Designing a nanobody against a Stenotrophomonas XVIPCD protein

Let's begin with an aspartate. It sits on a helix of our target, an X-Tfes XVIPCD domain-containing protein from an unclassified Stenotrophomonas, and offers its negative charge to a nanobody's CDR2 loop. Every structure and binding outcome you will meet is a computational prediction, and none has been measured.

Here is the target, possibly one domain of the protein: MPGHPDHALYEQIRDGVAALDAKHGRSFDAISERMSASLLVLAKDNDLSRVDHVVLSNATAQNPAGHTVFLVQGELNDPSHARASMPTAQAVQTPVEQSLQQYESVSQEAQQRAMSRELEQQSQEKQMQQEVRGRAASMG

And here is the starting nanobody: QVQLQESGGGLVQAGGSLRLSCAVSGIDLRFKKMYWYRQAPGKQRELVAIIRITGSTTYADSAKGRFTISRDNTKNTVYLQMDNLKPEDTAVYYCNALDNNKDYWGQGTQVTVSS

Co-folded model of the target and the binder:
Amino acid sequence: MPGHPDHALYEQIRDGVAALDAKHGRSFDAISERMSASLLVLAKDNDLSRVDHVVLSNATAQNPAGHTVFLVQGELNDPSHARASMPTAQAVQTPVEQSLQQYESVSQEAQQRAMSRELEQQSQEKQMQQEVRGRAASMG
Amino acid sequence: QVQLQESGGGLVQAGGSLRLSCAVSGIDLRFKKMYWYRQAPGKQRELVAIIRITGSTTYADSAKGRFTISRDNTKNTVYLQMDNLKPEDTAVYYCNALDNNKDYWGQGTQVTVSS
């Protein structure tokens, strides 16, 4: 990951996980490595460009405290912050190698879809210009 | 080689339910986003639902609250549970994946909702 555009994103996630570990009296270990890699996939899967906080859910009627892990882009108290979440059990159980493969797939697909949308928009603009010029038929 | 096979469509009365399946071969669902689209006669194909690698889902406004996308990675299968069906849901439903720079589509399954 060094030199990769998402290197800083991954480091932010690792820092957030380390802070979460410390808050719960834990050292950064193999579970933390699995969580960090899973959360990188989550961030990319949900188009986050930066992670300012990693937090666990509060208890709800359906789920105990810590059931869900959140990534937050922005301030915790800012109602316009962006966030993404996944089950904590999934985040800590997914092997790091699998998460890195998922990360490559998510990144590759996002790039491909962005290129396809740009090409489609250019084609629609050219077709629109041709229809305006050729006004002989209303076929479109 | 990638193959997607939809099933579970049919004729149903308004208010009814159907569950569509998409059996996937040639790609591993643990590493791919999966999509459901639909196309009604004379209309463009439209997105219905997305299930992402991490399990996050997104729904078109027309599907929210009525449709649920899910998957079973051990069976390499994606599902679309459709509840409270309406005549405007009548369409051919397709599952879709992007793999190695190519869009793959199934043959589609017809859903017809009578009033």

Numbering runs sequentially along each chain, with no antibody scheme. Our aspartate is the target's Asp45. Substitutions are always in the binder, and the residues they contact are the target's. Each round challenges the incumbent, our best design so far.

We start with Thr54→Asp in CDR2. The threonine rests against Val41 and Leu42, hydrogen-bonds to Asp45, and uses its backbone to bond with Asp45 and Gln90. The binder with this substitution is predicted to underperform the incumbent badly, and no reliable complex emerges. Most likely, a carboxylate is repelled by Asp45 and poorly suited to its greasy neighbours.

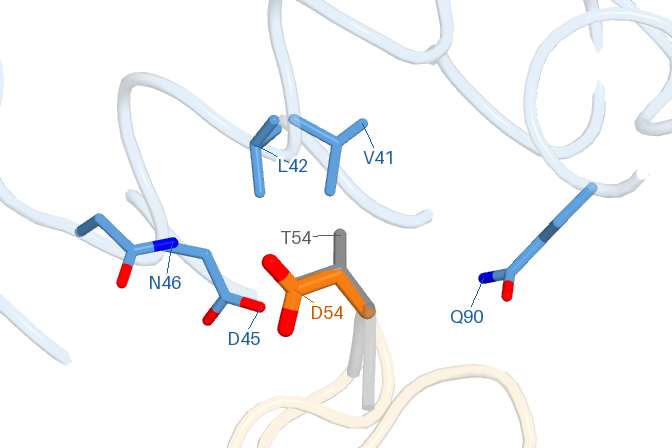
Thr54→Asp overlaid on the incumbent's pose near Val41, Leu42 and Asp45, with the old side chain gray, the new one orange and target residues blue. Each close-up shows one of several predicted models, with close polar atoms joined by dashes; the description keeps to bonds found in a majority of the models.

Next comes Arg30→Ile in CDR1, where the arginine's backbone hydrogen-bonds to Gln102. Essentially no effect on affinity is expected, so the incumbent stays. Isoleucine keeps the same bond, which makes sense for a contact that needs no particular side chain.

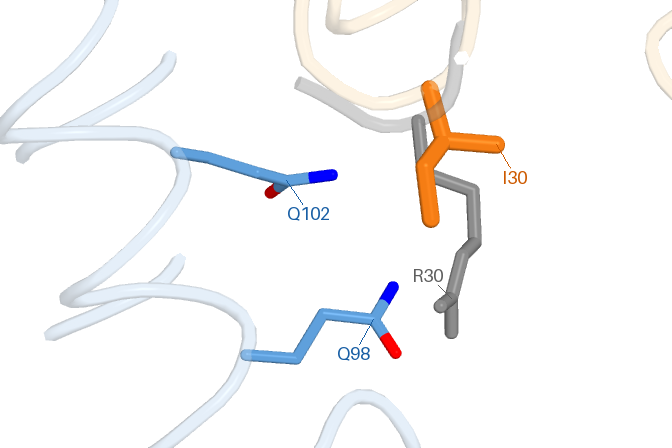
Arg30→Ile with the target's Gln98 and Gln102.

Now combine Arg30→Ile with Phe31→Tyr, Arg52→Lys and Leu98→Val. Phe31 lies across Gln98, Gln101 and Gln102, its backbone bonded to Ser105. Arg52 leans on Asp45 and bonds to its backbone, while Leu98, in CDR3, meets Glu109, Gln112 and Arg113. The model expects binding to rise, and all four substitutions carry forward. Tyr31 keeps the ring's contacts and adds a hydrogen bond to Gln101, and Ile30 now touches Gln98. Lys52 behaves like the arginine, and Val98 retains only Glu109. A hydroxyl plausibly suits this glutamine-rich surface, but we cannot assign the credit.

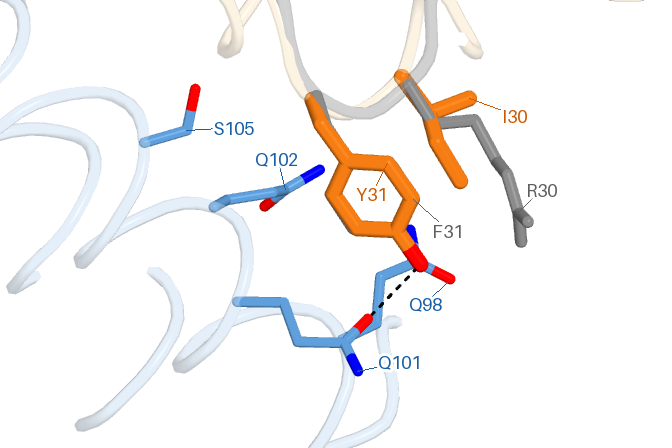
Phe31→Tyr and Arg30→Ile with Gln98, Gln101, Gln102 and Ser105.

Round four brings Ile30→Val, Lys32→Tyr, Tyr35→Leu and Ser56→Ala. Ile30 contacts Gln98 and Gln102, and Tyr35 hydrogen-bonds to Glu109 while resting on Arg113. Lys32 grazes Ser105, and Ser56 grazes Leu42, Asn46 and Ser85. This binder is predicted to fall far short of the incumbent, with no dependable pose. One suspect is Leu35, which has no hydroxyl to offer the glutamate.

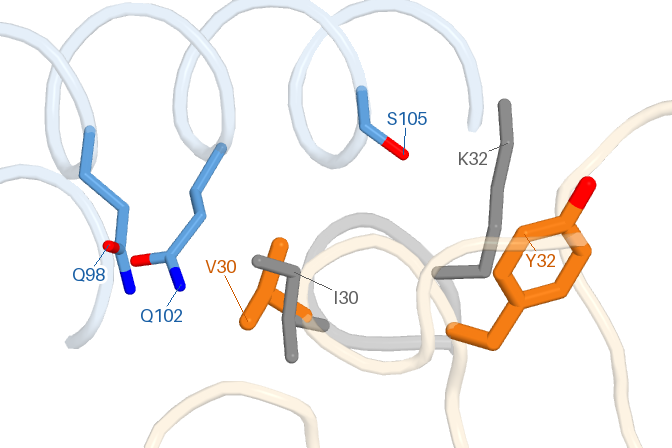
Ile30→Val and Lys32→Tyr with Gln98, Gln102 and Ser105.

Then we have Tyr35→Thr, Ile53→Val, Asn101→Ser and Lys102→Arg. Tyr35 holds Glu109, and Ile53 fits against Val41, Gln102 and Val106, its backbone bonded to Asp45. Asn101 only brushes Gln108 and Gln112, and Lys102 has no lasting contact. The predicted effect on affinity is severely detrimental, and the binding position becomes uncertain. Shortening both 35 and 53 may leave them unable to reach their partners.

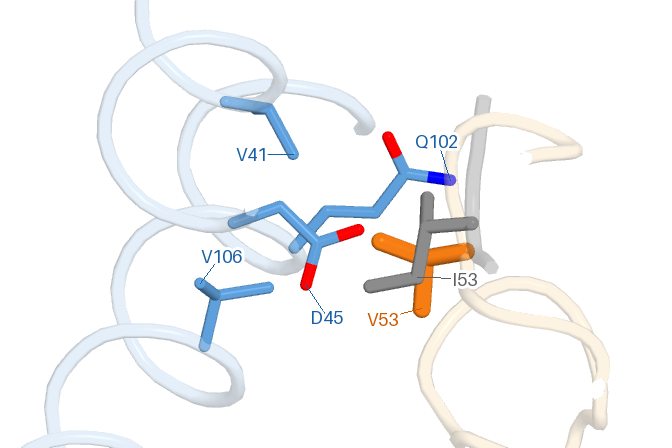
Ile53→Val with Val41, Asp45, Gln102 and Val106.

Consider Ile30→Ser, Tyr31→Thr, Ile53→Leu and Asp103→Ala. The first two positions cover the glutamine patch, Ile53 sits between Val41 and Val106, and Asp103 has no steady partner in this incumbent. The model expects binding to fall sharply and cannot place the nanobody with confidence. Leucine branches differently from isoleucine and may fit poorly, though the smaller CDR1 side chains could contribute too.

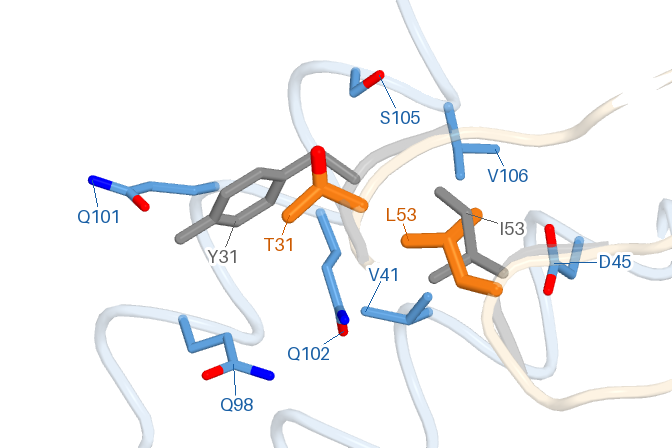
Ile53→Leu and Tyr31→Thr overlaid on the incumbent's pose near Val41, Val106, Gln101 and Gln102.

Round seven pairs Ile53→Phe with Thr54→Ser. These neighbours both bond to Asp45, and between them they cover Val41, Leu42, Met86, Gln102 and Val106. The variant is predicted to trail the incumbent by a wide margin, without a credible pose. Phenylalanine may be too bulky, and serine keeps the hydroxyl but gives up a methyl suited to the nonpolar patch.

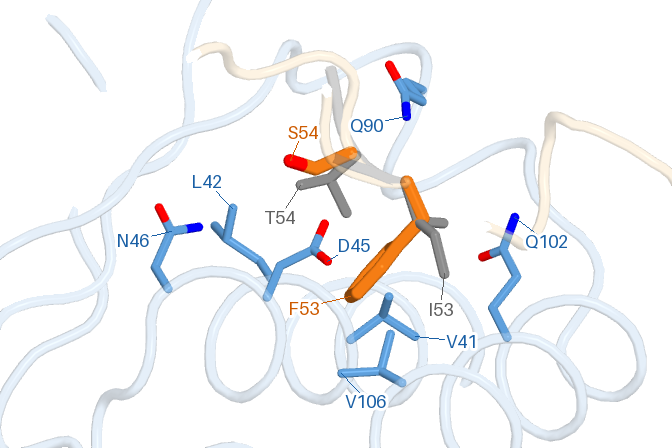
Thr54→Ser and Ile53→Phe overlaid on the incumbent's pose near Val41, Leu42, Asp45 and Val106.

Now take Lys33→Arg and Met34→Val. Lys33 lightly touches Asp45, Val106 and Glu109, while Met34 makes no regular contact. The expected effect on affinity is beneficial, giving us a new incumbent. Arg33 forms a salt bridge with Asp45, bonds to its backbone and lies against Glu109, although Ile53 loses Val41 and Thr54 loses Met86. Arginine's broad, charged tip seems well suited to this acidic spot. Val34 stays off the target, but an indirect contribution is possible.

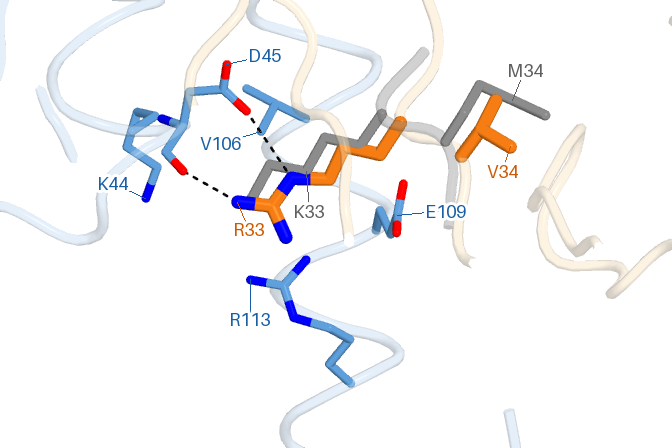
Lys33→Arg and Met34→Val with Asp45, Val106, Glu109 and Arg113.

Next is Ser56→Gly, at a serine that currently hydrogen-bonds to Asn46. The model expects binding to rise, and the glycine is kept. Yet it makes no steady contact, and Lys52 loses its bond to the Asp45 backbone, while Thr54 regains Met86. The contacts don't really explain this gain. Perhaps glycine's flexibility lets CDR2 settle more comfortably.

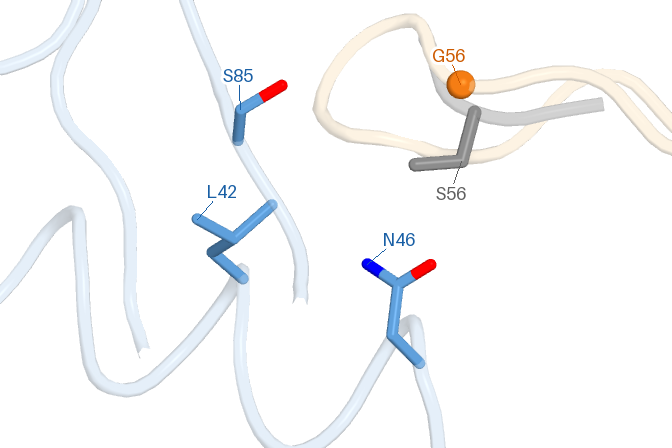
Ser56→Gly with Leu42, Asn46 and Ser85.

Round ten makes Ile30→Thr, Tyr35→Phe, Lys52→Val and Asn101→Ser. Ile30 still meets Gln98 and Gln102, and Tyr35 bonds to Glu109. Lys52 lies against Asp45 and bonds to Asn46, and Asn101's backbone bonds to Gln112. This binder is predicted to do far worse than the incumbent, with no convincing complex. Removing a hydroxyl and a positive charge, each beside a target acid, is a plausible cause.

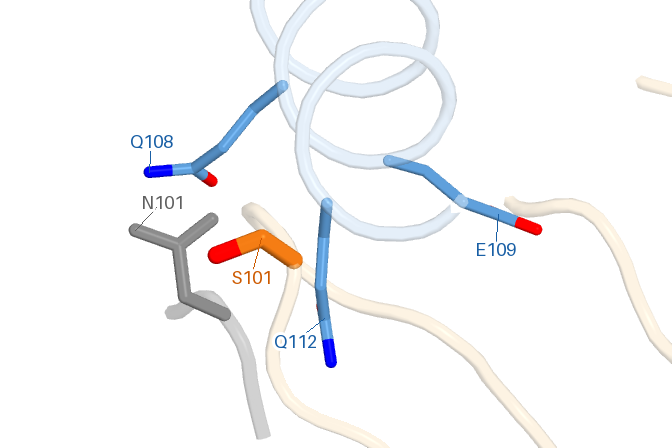
Asn101→Ser overlaid on the incumbent's pose near Gln108, Glu109 and Gln112.

We move to Tyr35→His, Ile53→Leu, Thr54→Ile and Asn101→Gln. The outgoing residues hold Glu109, the area around Asp45 and Val106, and Gln112. The computed effect on affinity is strongly detrimental, and no trustworthy pose appears. Among several possible reasons, Ile54 cannot hydrogen-bond to Asp45 through its side chain, and His35 may be too short for Glu109.

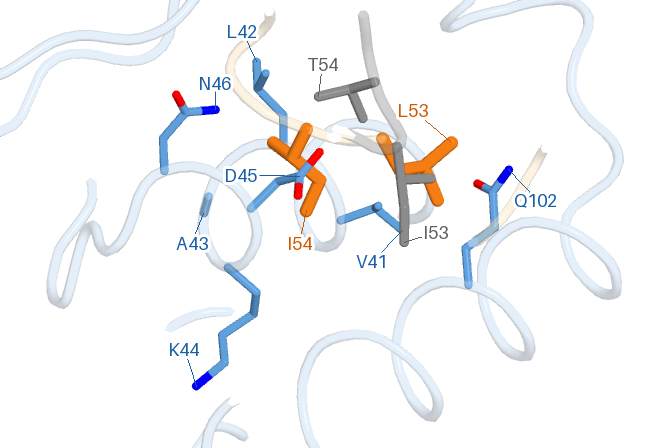
Thr54→Ile and Ile53→Leu overlaid on the incumbent's pose near Val41, Leu42, Asp45 and Gln102.

Here are Lys32→Arg, Tyr35→Thr, Ile53→Val and Thr54→Asp. Lys32 now hydrogen-bonds to Ser105, and the others have the partners we just saw. The model expects a steep fall in binding and settles on no pose. Asp54 was very costly alone in round one, so it may be explanation enough.

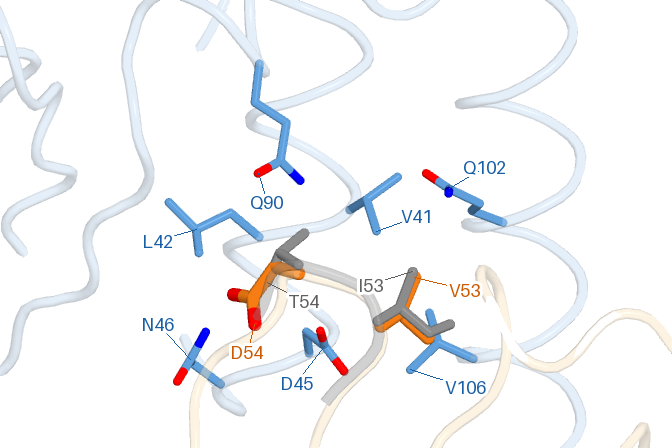
Thr54→Asp and Ile53→Val overlaid on the incumbent's pose near Val41, Leu42, Asp45 and Val106.

Round thirteen introduces Lys32→Ala, Asp99→Leu, Asn101→Gly and Lys102→Val. Lys32 bonds to Ser105 and Asn101's backbone to Gln112, while Lys102 skims Gln112 and Asp99 has no stable contact. This binder is predicted to outbind the incumbent, and it takes over. Ala32 and Val102 sit clear of the target, Leu99 grazes Ser105, and Thr54 loses Met86. But Gly101's backbone now bonds to both Gln108 and Gln112, the unchanged Asn100 engages Ser105, and Arg33 adds a salt bridge with Glu109. Together, the substitutions may let CDR3 lie closer along the helix.

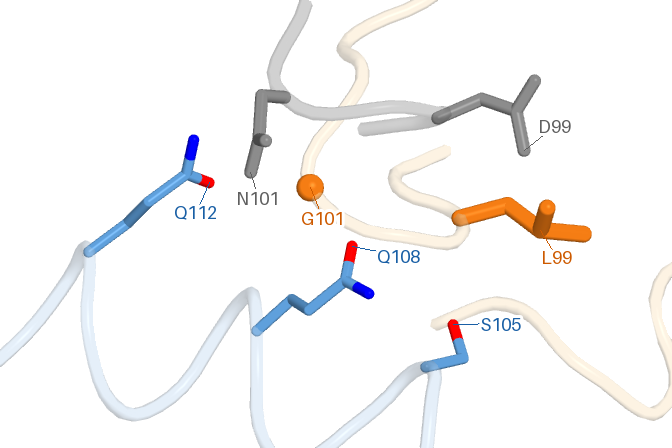
Asn101→Gly and Asp99→Leu with Ser105, Gln108 and Gln112.

Now Asp28→Ser, at a CDR1 position with no consistent target contact. No real effect on affinity is expected, and we keep the incumbent. Serine makes no contact either, so the position probably lies outside the interface.

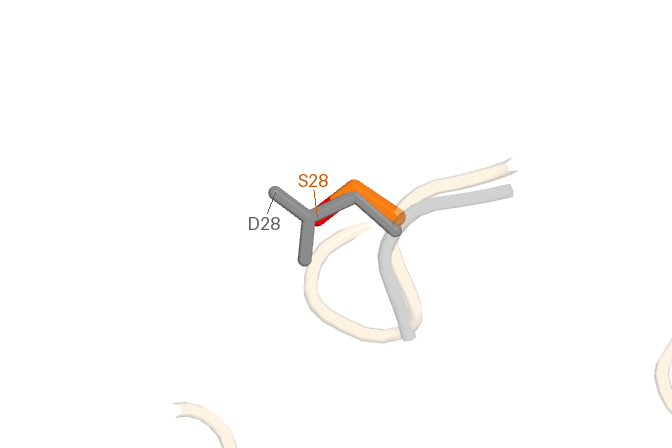
Asp28→Ser, with no target residue near enough to draw.

Then come Ile30→Leu, Tyr31→Val, Leu99→Tyr and Asn100→Phe. Ile30 and Tyr31 cover the glutamines, Leu99 brushes Ser105, and Asn100 rests on Ser105 and bonds to it through the backbone. The model expects binding to hold, so the incumbent remains. Gln98 is left uncovered, the hydrogen bond to Gln101 goes, and Gly101 loses Gln108, but Phe100 gains contact with Glu104. The backbone bonds to Gln102 and Ser105 survive. Gains may offset losses, or these side chains may simply matter little.

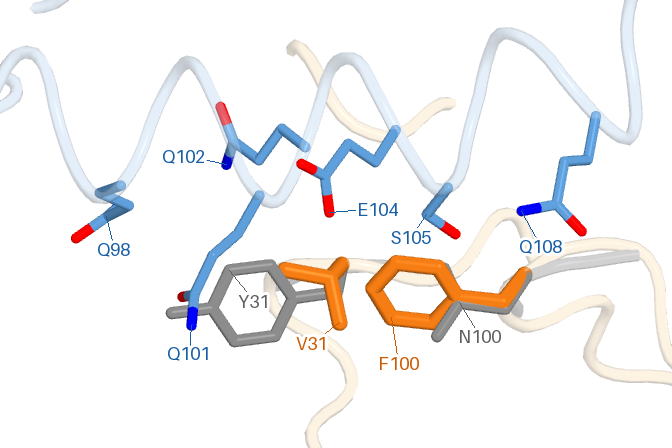
Tyr31→Val and Asn100→Phe with Gln101, Gln102, Glu104 and Ser105.

Round sixteen is Arg33→Asn. The arginine forms salt bridges with Asp45 and Glu109, though it also sits near the like-charged Arg113. The asparagine binder is predicted to underperform the incumbent by a long way. Asn33 still hydrogen-bonds to both acids, but the salt bridges disappear. CDR2 shifts as well, so Ile53 and Thr54 lose their backbone bonds to Asp45, and Ile53 leaves Val106, despite new contacts with Gln90 and Met86. A short, neutral amide apparently cannot replace arginine's charge and reach.

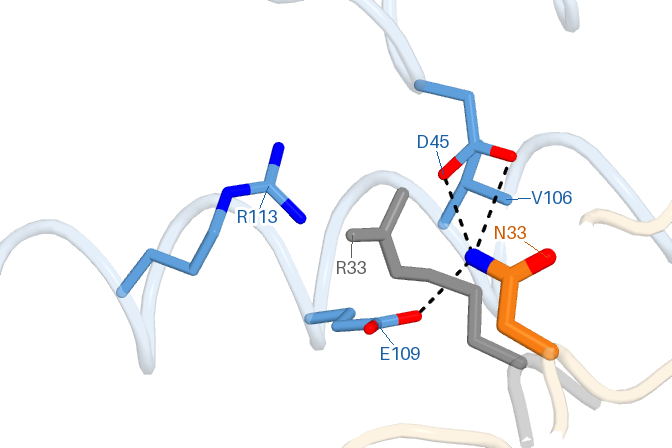
Arg33→Asn with Asp45, Val106, Glu109 and Arg113.

That leaves the round-thirteen design as our overall best, carrying the substitutions of rounds three, eight, nine and thirteen. Its modelled interface is confident, and it is predicted to bind far better than the starting nanobody.

Here is its sequence: QVQLQESGGGLVQAGGSLRLSCAVSGIDLIYARVYWYRQAPGKQRELVAIIKITGGTTYADSAKGRFTISRDNTKNTVYLQMDNLKPEDTAVYYCNAVLNGVDYWGQGTQVTVSS

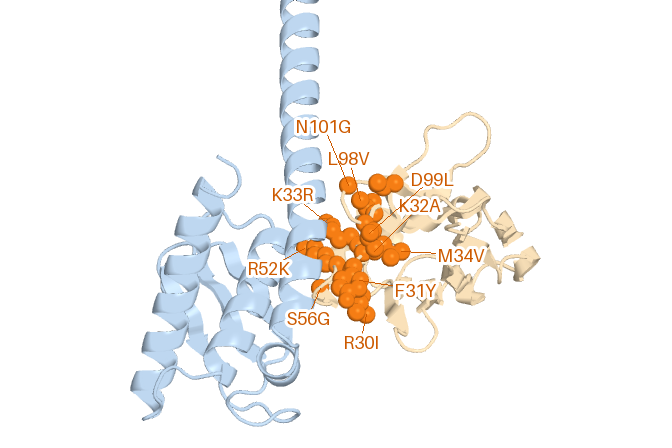
The final complex, with the target pale blue, the binder pale orange and side chains that differ from the start as orange spheres.

So what does this target want? The predictions favor a long, positive side chain at binder position 33, with arginine spanning the target's Asp45 and Glu109. They favor Thr54, whose hydroxyl suits Asp45 and whose methyl suits Val41 and Leu42. They also favor keeping Ile53 against Val106 and Tyr35 bonded to Glu109. Every variant altering either fared badly, though always alongside other substitutions.

Around that core, the favored design has lysine at 52 beside Asp45, and glycine at 56 and 101. Positions 30, 31 and 100 bond through their backbones and allow some variety of side chain. Above all, the predictions argue against an acid at 54 or a short, neutral residue at 33, and they suggest caution with even conservative changes at 35, 53 and 54.